# Antibody mutations against a Sushi domain-containing protein from Colubroidea

Target, a Sushi domain-containing protein from Colubroidea: MDFPLCISVRGKNCSGPPRTENGDITTLSEKLYRSGSSVEFRCQTYYAMEGQNRSFCDNGTWTKVPICLDPCVISRTELESQKIDVKDEIDVPENIFIQRGHSIELTCKTGYVLEAYSSQSAFVIQCDGTPSVIPKCKGDFKRLIL

Starting Fv (H: heavy, L: light, each numbered sequentially): VH: DVQLQESGPSLVKPSQTLSLTCSVTGDSVNNKFWSWIRKFPGNRLEYMGYVNLFGNIVYNPSLKSRISITRDTSKNQYYLDLNSVTTEDTATYYCANPVRGYWGQGTLVTVSA VL: DIVLTQSPATLSVTPGNSVSLSCRASQSIEDKLHWYQQKSHESPRLLIKYATTLESGIPSRFSGSGSGTDFTLSINSVETEDFGMYFCQQLYTERLTFGGGTKLEIK

Predicted starting complex, target first:
Amino acid sequence: MDFPLCISVRGKNCSGPPRTENGDITTLSEKLYRSGSSVEFRCQTYYAMEGQNRSFCDNGTWTKVPICLDPCVISRTELESQKIDVKDEIDVPENIFIQRGHSIELTCKTGYVLEAYSSQSAFVIQCDGTPSVIPKCKGDFKRLIL
Amino acid sequence: DVQLQESGPSLVKPSQTLSLTCSVTGDSVNNKFWSWIRKFPGNRLEYMGYVNLFGNIVYNPSLKSRISITRDTSKNQYYLDLNSVTTEDTATYYCANPVRGYWGQGTLVTVSA
Amino acid sequence: DIVLTQSPATLSVTPGNSVSLSCRASQSIEDKLHWYQQKSHESPRLLIKYATTLESGIPSRFSGSGSGTDFTLSINSVETEDFGMYFCQQLYTERLTFGGGTKLEIK
């Protein structure tokens, strides 16, 4: 729910739309905007928006624009080298993008378990703005005794 | 709990477009892959296509340019459009994630004049 | 596409006896095979994941074995509720396919 500041509808026009990295306005750009008008922003795919999605022209000055936060990126090639799959998914791309605040479910390949927790093979990676640590998988010789 | 529910017409005339909706509850339509699968009279199952959590779309080549699968994150739904249907498209249509074992109840669509 | 060939097409069995259903893949699919049951007027029900893993809530009389190209679904002491269609499904490639099915029917 938005609580915009008091916006002057009688005031100087704003020139050009404001900008934000990794995002853009949702409508065609104009040269001038009347005081009291607004533009709506959208971040690029996988970029999480922080802040208000609208900026208002207030007497020649745009209100604060949103920030588009970087996604986390995981290489499928690196997962393969560590004996890790994306759990119960197919057609996994080389670059796996995870939006900030979201997570991805991973699993050790069949016959492997987590090195730190030898009874487990599945785990979740959270994208929270810190570097993700991918745990290691090791062979599970106990499955051979069936 | 993940639940899938098909909706759409049960009768479609030849040459028209069959349009079905799958409503997803208990998970987001962009967090898993979601497919359309149909069962013909005679119990043959056919994968029609899917969209995965990464936005990749794969169609069965036998359906080629007739099929379209789309999704709407705000409604948590995904859709099937099958163009230019014939009586050979009469089947029970399921929305499903068969890798995880999620299936709708199925909807019988009959194509007849 | 990867072809899954199920045999036999129909299997007649007296309740209490045990059966095995076969699924053969046209190329190696590692363990990327699921087994489904479908009774009349019901949606498919996942029984076995990744060739050998019993799905939660499925009776222990069901088991799966195999890897590569040859896979088997076994039902120990068939019950009357087990009659219906059984399908294998591969998830090795993005072009998912089903087998033609085996009908399990009362003898």

All structures and outcomes here are computed predictions rather than measurements.

## H:Asn30Leu/H:Arg100Gln

H:Asn30 in CDR-H1 has no steady contact. H:Arg100 in CDR-H3 hydrogen-bonds to the target's Lys87 backbone, touches Asp88 and forms a salt bridge with Glu105. The variant is predicted to bind worse than the starting design and has no reliable pose. Losing the salt bridge could matter, but neither mutation is tested alone.

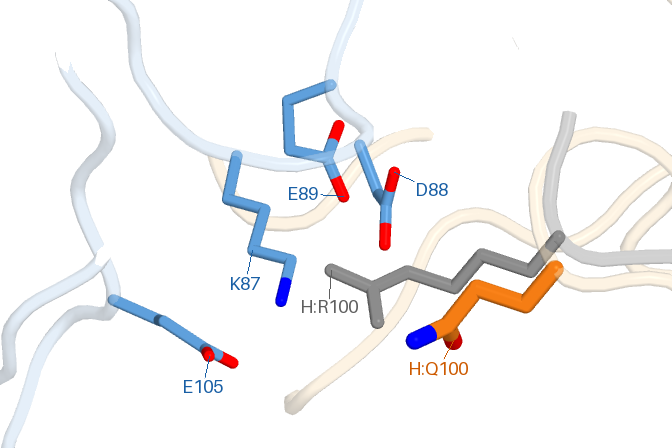
H:Arg100Gln near target Lys87, Asp88 and Glu105, with the old side chain gray, the new one orange and the target blue. Only one of the repeated predictions is pictured each time, with dashes for its possible hydrogen bonds; the discussion ignores those that don't recur across predictions.

## H:Leu53Arg/H:Phe54Gly/H:Arg100Gln

In CDR-H2, H:Leu53 rests against target Glu89, and H:Phe54 against Val92, Pro93 and Ile96. H:Arg100 has the contacts just described. Predicted affinity rises sharply, and this variant becomes the current lead.

The pose shifts. H:Arg53 forms a salt bridge with target Glu89, makes a backbone hydrogen bond with Tyr46 and lies against Pro93 and Ile96, while H:Gly54 only grazes Tyr46 and Pro93. H:Gln100 hydrogen-bonds to the backbone of target Lys87 and Asp88. CDR-H1 now reaches target Tyr46, His102 and Ser103, though some hydrogen bonds elsewhere disappear. Removing the phenyl ring may make room for arginine, whose long stem and charged tip suit this mixed surface, but the three mutations share the credit.

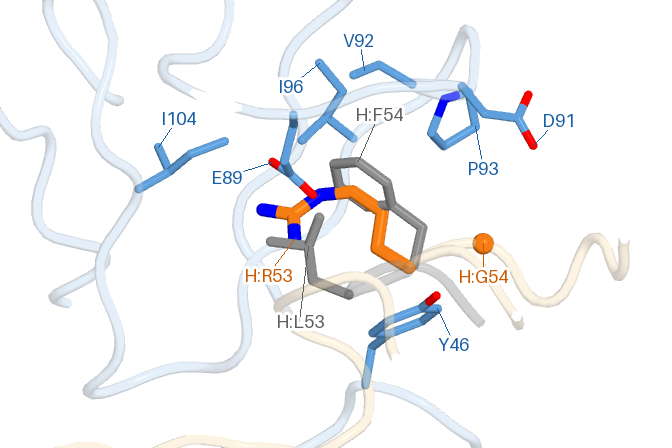
H:Leu53Arg/H:Phe54Gly with target Tyr46, Glu89, Pro93 and Ile96.

## H:Phe33Leu/H:Tyr50Phe/H:Gly54Arg

H:Phe33 and H:Tyr50 both touch target Ile90, and H:Tyr50 also contacts and hydrogen-bonds to Asp91. H:Gly54 sits lightly by Tyr46 and Pro93. The predicted effect is strongly negative, with no dependable pose. The missing hydroxyl, reduced packing at H:33 or crowding at H:54 could each contribute.

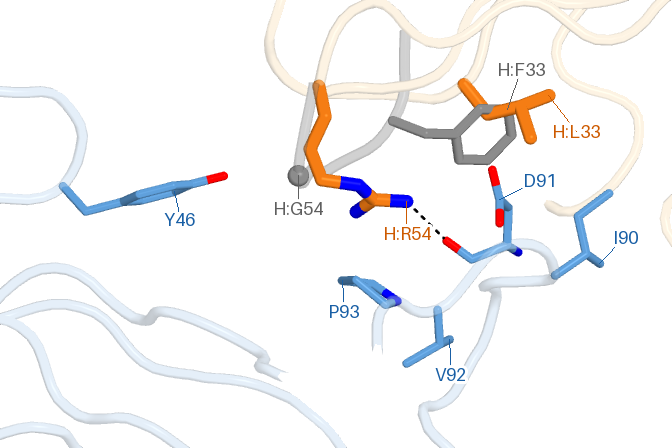
H:Phe33Leu and H:Gly54Arg with target Tyr46, Ile90 and Pro93.

## H:Asn56Lys/L:Leu91Asp

H:Asn56 in CDR-H2 hydrogen-bonds to target Asp91, and L:Leu91 in CDR-L3 brushes Ile90. This pair is a much poorer predicted binder than the current lead, and its placement is uncertain. Aspartate may be unwelcome beside a hydrophobic residue in an acidic loop, although this variant alone cannot assign the loss.

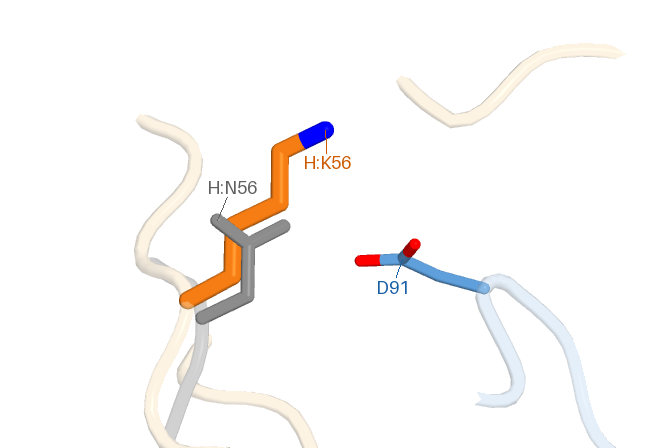
H:Asn56Lys beside target Asp91, overlaid on the current lead's pose.

## L:Tyr50Phe

L:Tyr50 in CDR-L2 hydrogen-bonds to target Asp88. The mutation is predicted to destabilize the complex severely, and no convincing pose emerges. Only the hydroxyl is removed, so its bond to the carboxylate is probably an important anchor.

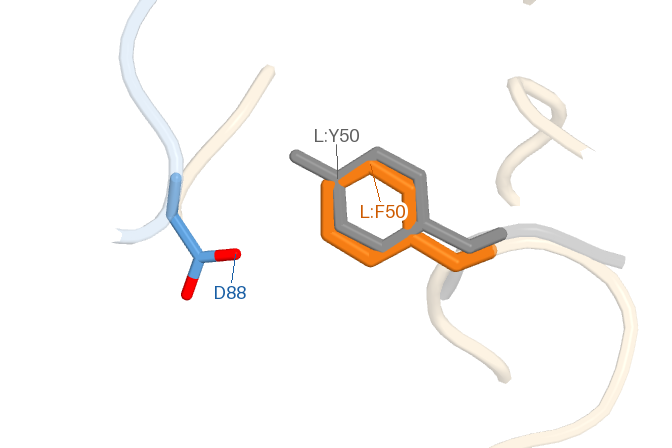
L:Tyr50Phe beside target Asp88, overlaid on the current lead's pose.

## H:Phe33Arg/L:Tyr50Phe

H:Phe33 in CDR-H1 lies against target Ile90, while L:Tyr50 bonds to Asp88. The variant is predicted to bind far worse and lacks a trustworthy pose. L:Tyr50Phe causes a large loss by itself, so this says little about arginine at H:33.

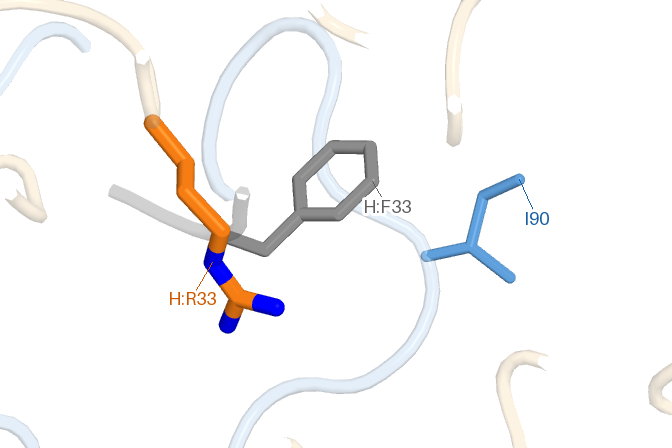
H:Phe33Arg next to target Ile90.

## H:Arg53Ser

H:Arg53 links target Tyr46, Glu89, Pro93 and Ile96. With serine, predicted affinity falls steeply and the binding mode is unresolved. Serine is short and neutral, so it presumably gives up both the salt bridge and the packing.

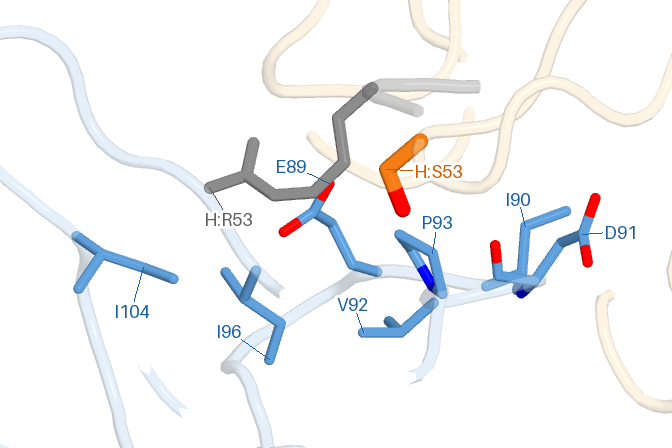
H:Arg53Ser near target Glu89, Pro93 and Ile96, overlaid on the current lead's pose.

## H:Asn30Phe/H:Arg53Tyr/L:Tyr50Phe

H:Asn30 now touches target Tyr46, H:Arg53 pairs with Glu89 among its other contacts, and L:Tyr50 bonds to Asp88. The predicted effect is heavily negative, with no credible pose. Tyrosine cannot replace the salt bridge, but the missing L:Tyr50 hydroxyl could explain the result on its own.

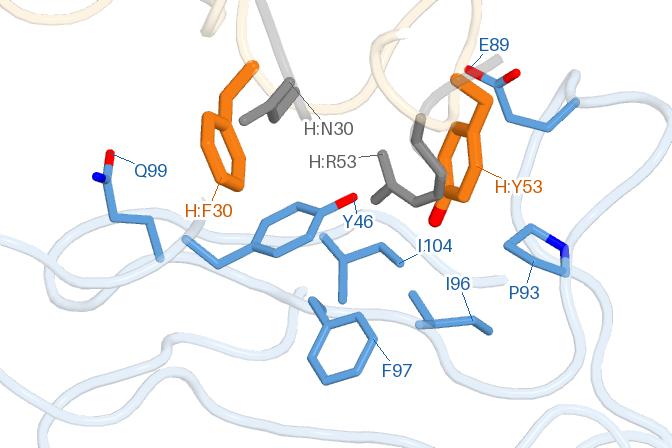
H:Asn30Phe/H:Arg53Tyr with target Tyr46, Glu89, Pro93 and Ile96.

## H:Lys32Ile

H:Lys32 in CDR-H1 makes only glancing contact with target Glu89. The variant is a far poorer predicted binder and cannot be placed reliably. So light a contact does not explain this; the lysine may complement the target's acidic loop or support the shape of CDR-H1.

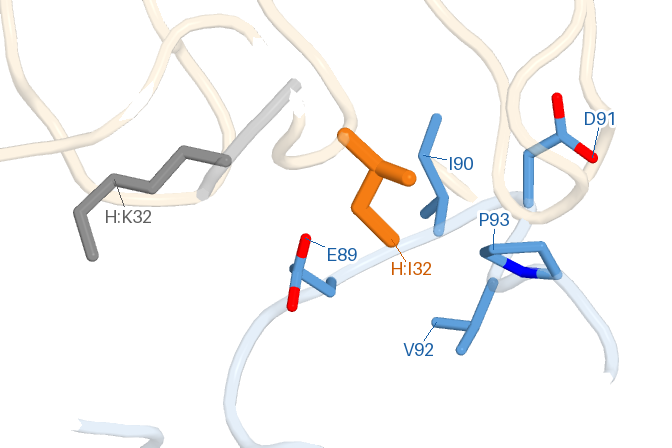
H:Lys32Ile near target Glu89, Ile90 and Asp91, overlaid on the current lead's pose.

## H:Gly54Phe/L:Glu94Pro

H:Gly54 skims target Tyr46 and Pro93. L:Glu94 in CDR-L3 touches target Asp91 despite their like charges. Together the mutations are predicted to destabilize the complex greatly.

The restored H:Phe54 contacts target Glu89, Val92, Pro93 and Ile96, and L:Pro94 still touches Asp91. However, the pose shifts and CDR-H1 loses its contacts with target Tyr46, His102 and Ser103. The ring plausibly competes with H:Arg53 for space, though proline could also distort CDR-L3.

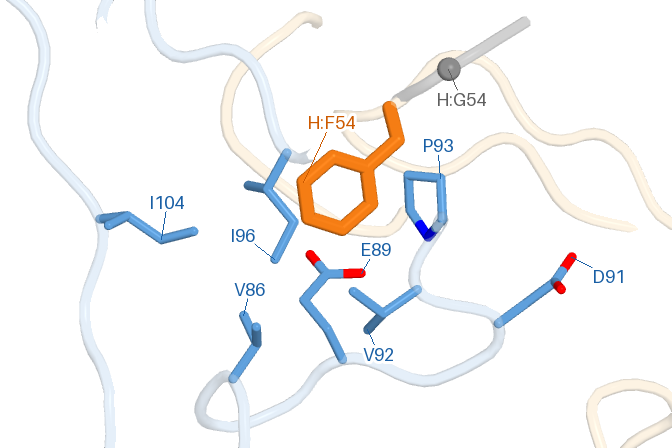
H:Gly54Phe with target Glu89, Val92, Pro93 and Ile96.

## H:Asn52Asp

H:Asn52 in CDR-H2 sits against target Asp91, hydrogen-bonding to its backbone and side chain. Predicted affinity drops sharply, and no stable placement is found. Aspartate keeps the shape but replaces a hydrogen-bond donor with a negative charge, which likely repels Asp91.

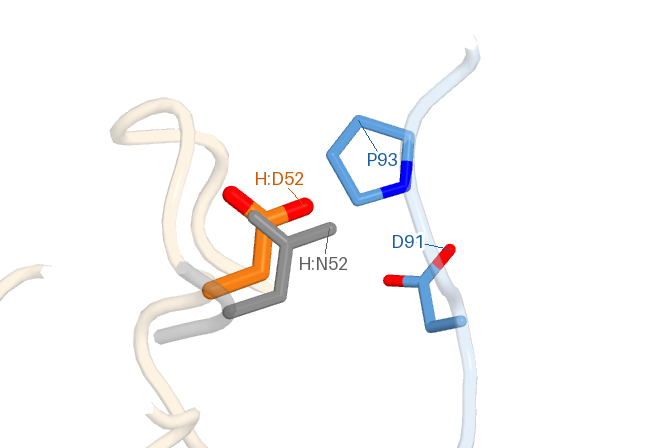
H:Asn52Asp near target Asp91 and Pro93, overlaid on the current lead's pose.

## H:Asn56Lys

H:Asn56 hydrogen-bonds to target Asp91. With this mutation alone, the variant is predicted to bind better and becomes the current lead.

H:Lys56 lies against target Asp91 and forms a salt bridge, which apparently outweighs the hydrogen bonds lost from H:Asn52 to that side chain and from H:Gln100 to target Lys87. L:Tyr50 also gains packing against target Asp88. This points to L:Leu91Asp as the problem in the earlier pair.

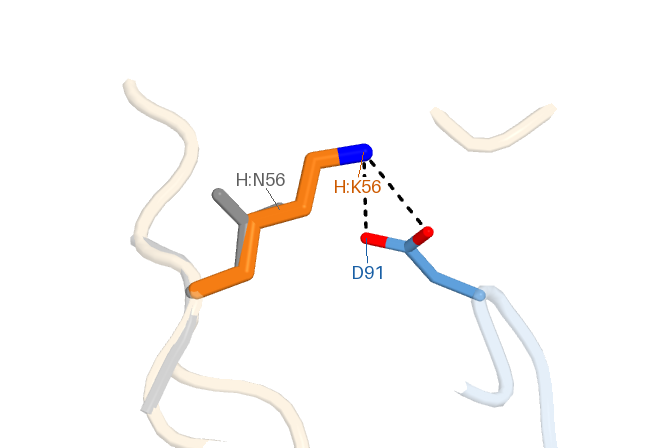
H:Asn56Lys beside target Asp91.

## H:Asn30Leu/H:Phe33Arg

H:Asn30 touches target Tyr46, and H:Phe33 touches Ile90. The predicted effect is positive, and both mutations join the current lead.

H:Leu30 covers target Thr45 as well as Tyr46, while H:Arg33 keeps the Ile90 contact. H:Val99 also reaches target Ile90 and H:Gln100 regains its Lys87 bond, though L:Tyr50 loses its extra packing. Broader hydrophobic contact and more positive charge near the acidic loop may both help, but H:Arg33 shows no salt bridge and neither mutation is isolated. Both appeared in poorer predicted binders earlier, so context matters.

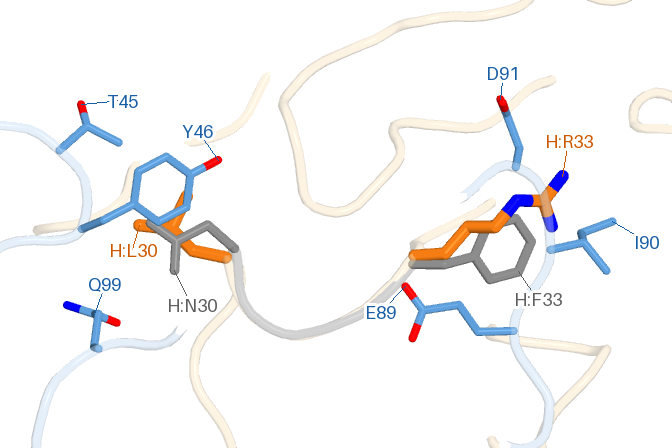
H:Asn30Leu/H:Phe33Arg with target Thr45, Tyr46 and Ile90.

## H:Leu30Asn/H:Gly54Gln

H:Leu30 rests on target Thr45 and Tyr46, and H:Gly54 just reaches Tyr46 and Pro93. This is a much poorer predicted binder, without a well-defined pose. Earlier leads tolerated asparagine at H:30, so crowding by glutamine is the likelier cause.

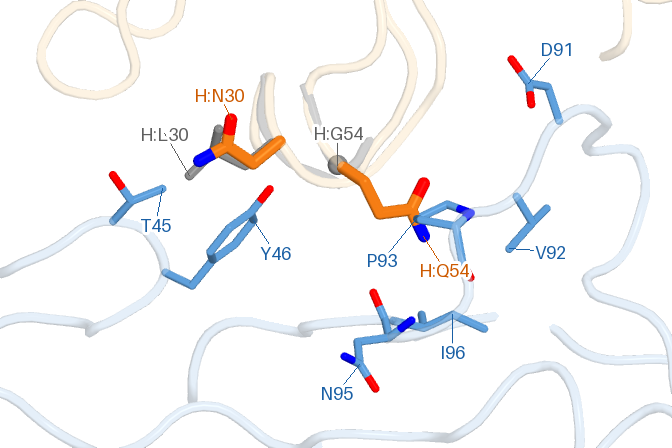
H:Leu30Asn/H:Gly54Gln near target Thr45, Tyr46 and Pro93, overlaid on the current lead's pose.

## H:Leu30Ile/L:Leu91Gln

H:Leu30 contacts target Thr45 and Tyr46, while L:Leu91 is at the edge of Ile90. Predicted affinity falls a long way.

H:Ile30 keeps only target Tyr46, and L:Gln91 presses against Ile90. H:Asn31 trades its bond to target Ser103 for one to His102, H:Val99 loses Ile90, and L:Glu94 loses Asp91. Isoleucine's branching or a polar amide beside Ile90 may disturb the fit; the two cannot be separated.

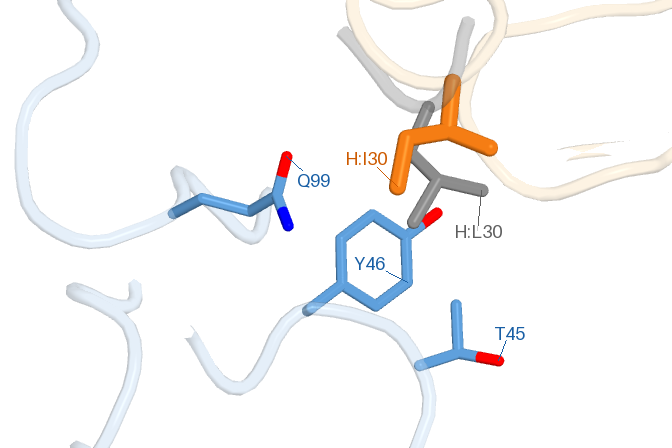
H:Leu30Ile with target Thr45, Tyr46 and Gln99.

## H:Tyr50Trp/H:Gly54Ser

H:Tyr50 in CDR-H2 touches and hydrogen-bonds to target Asp91, and H:Gly54 lies close to Tyr46 and Pro93. The variant is predicted to bind much worse, and its pose is indeterminate. Tryptophan adds bulk and removes the hydroxyl, while even serine might crowd H:54.

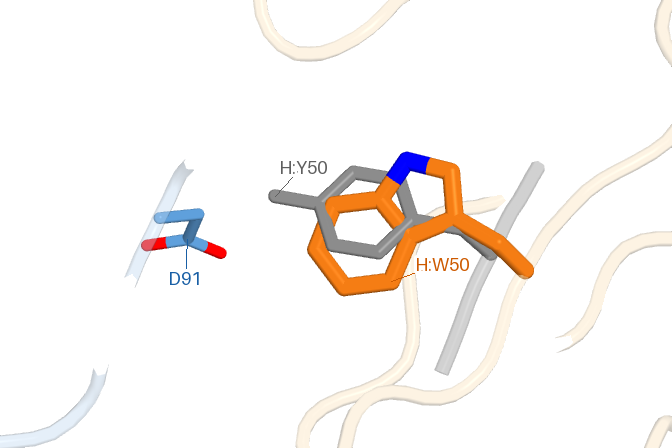
H:Tyr50Trp beside target Asp91.

## The final design and what the target wants

The best design carries H:Asn30Leu/H:Phe33Arg/H:Leu53Arg/H:Phe54Gly/H:Asn56Lys/H:Arg100Gln. It has a confidently modelled interface and is predicted to bind far better than the start.

Final sequences: VH: DVQLQESGPSLVKPSQTLSLTCSVTGDSVLNKRWSWIRKFPGNRLEYMGYVNRGGKIVYNPSLKSRISITRDTSKNQYYLDLNSVTTEDTATYYCANPVQGYWGQGTLVTVSA VL: DIVLTQSPATLSVTPGNSVSLSCRASQSIEDKLHWYQQKSHESPRLLIKYATTLESGIPSRFSGSGSGTDFTLSINSVETEDFGMYFCQQLYTERLTFGGGTKLEIK

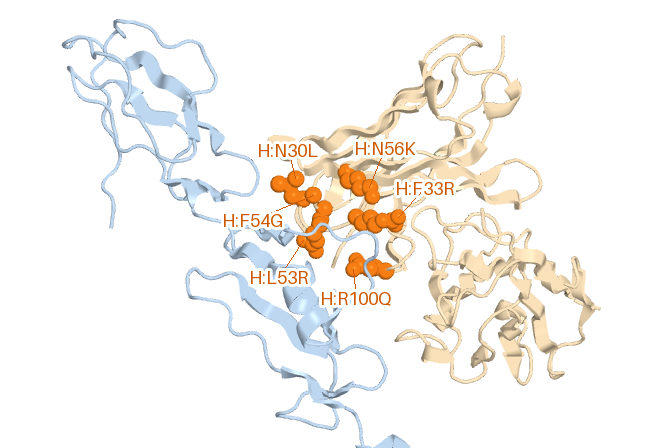
The final complex, with the target pale blue, the binder pale orange and the side chains that differ from the start as orange spheres.

The predictions favor positive charges and hydrogen-bond donors around the target's loop from Lys87 to Asp91. Target Asp88 pairs with the L:Tyr50 hydroxyl, L:Lys49 and H:Gln100; Glu89 with H:Arg53; and Asp91 with H:Lys56, H:Tyr50 and H:Asn52. Single mutations give the clearest support for L:Tyr50, H:Lys32, H:Asn52, H:Arg53 and H:Lys56.

Nonpolar contact completes the modelled interface. Target Ile90 meets H:Val99, L:Leu96 and H:Arg33, Pro93 and Ile96 meet H:Arg53, and Thr45 and Tyr46 meet H:Leu30. Small polar residues, H:Ser28 and H:Asn31, bond to target Gln99 and Ser103.

The predictions argue against adding acidic residues near the loop, removing the L:Tyr50 hydroxyl, or replacing H:Lys32 or H:Arg53 with the neutral residues tried. They also favor keeping H:Gly54, H:Tyr50 and L:Leu91, although those positions were only changed alongside others.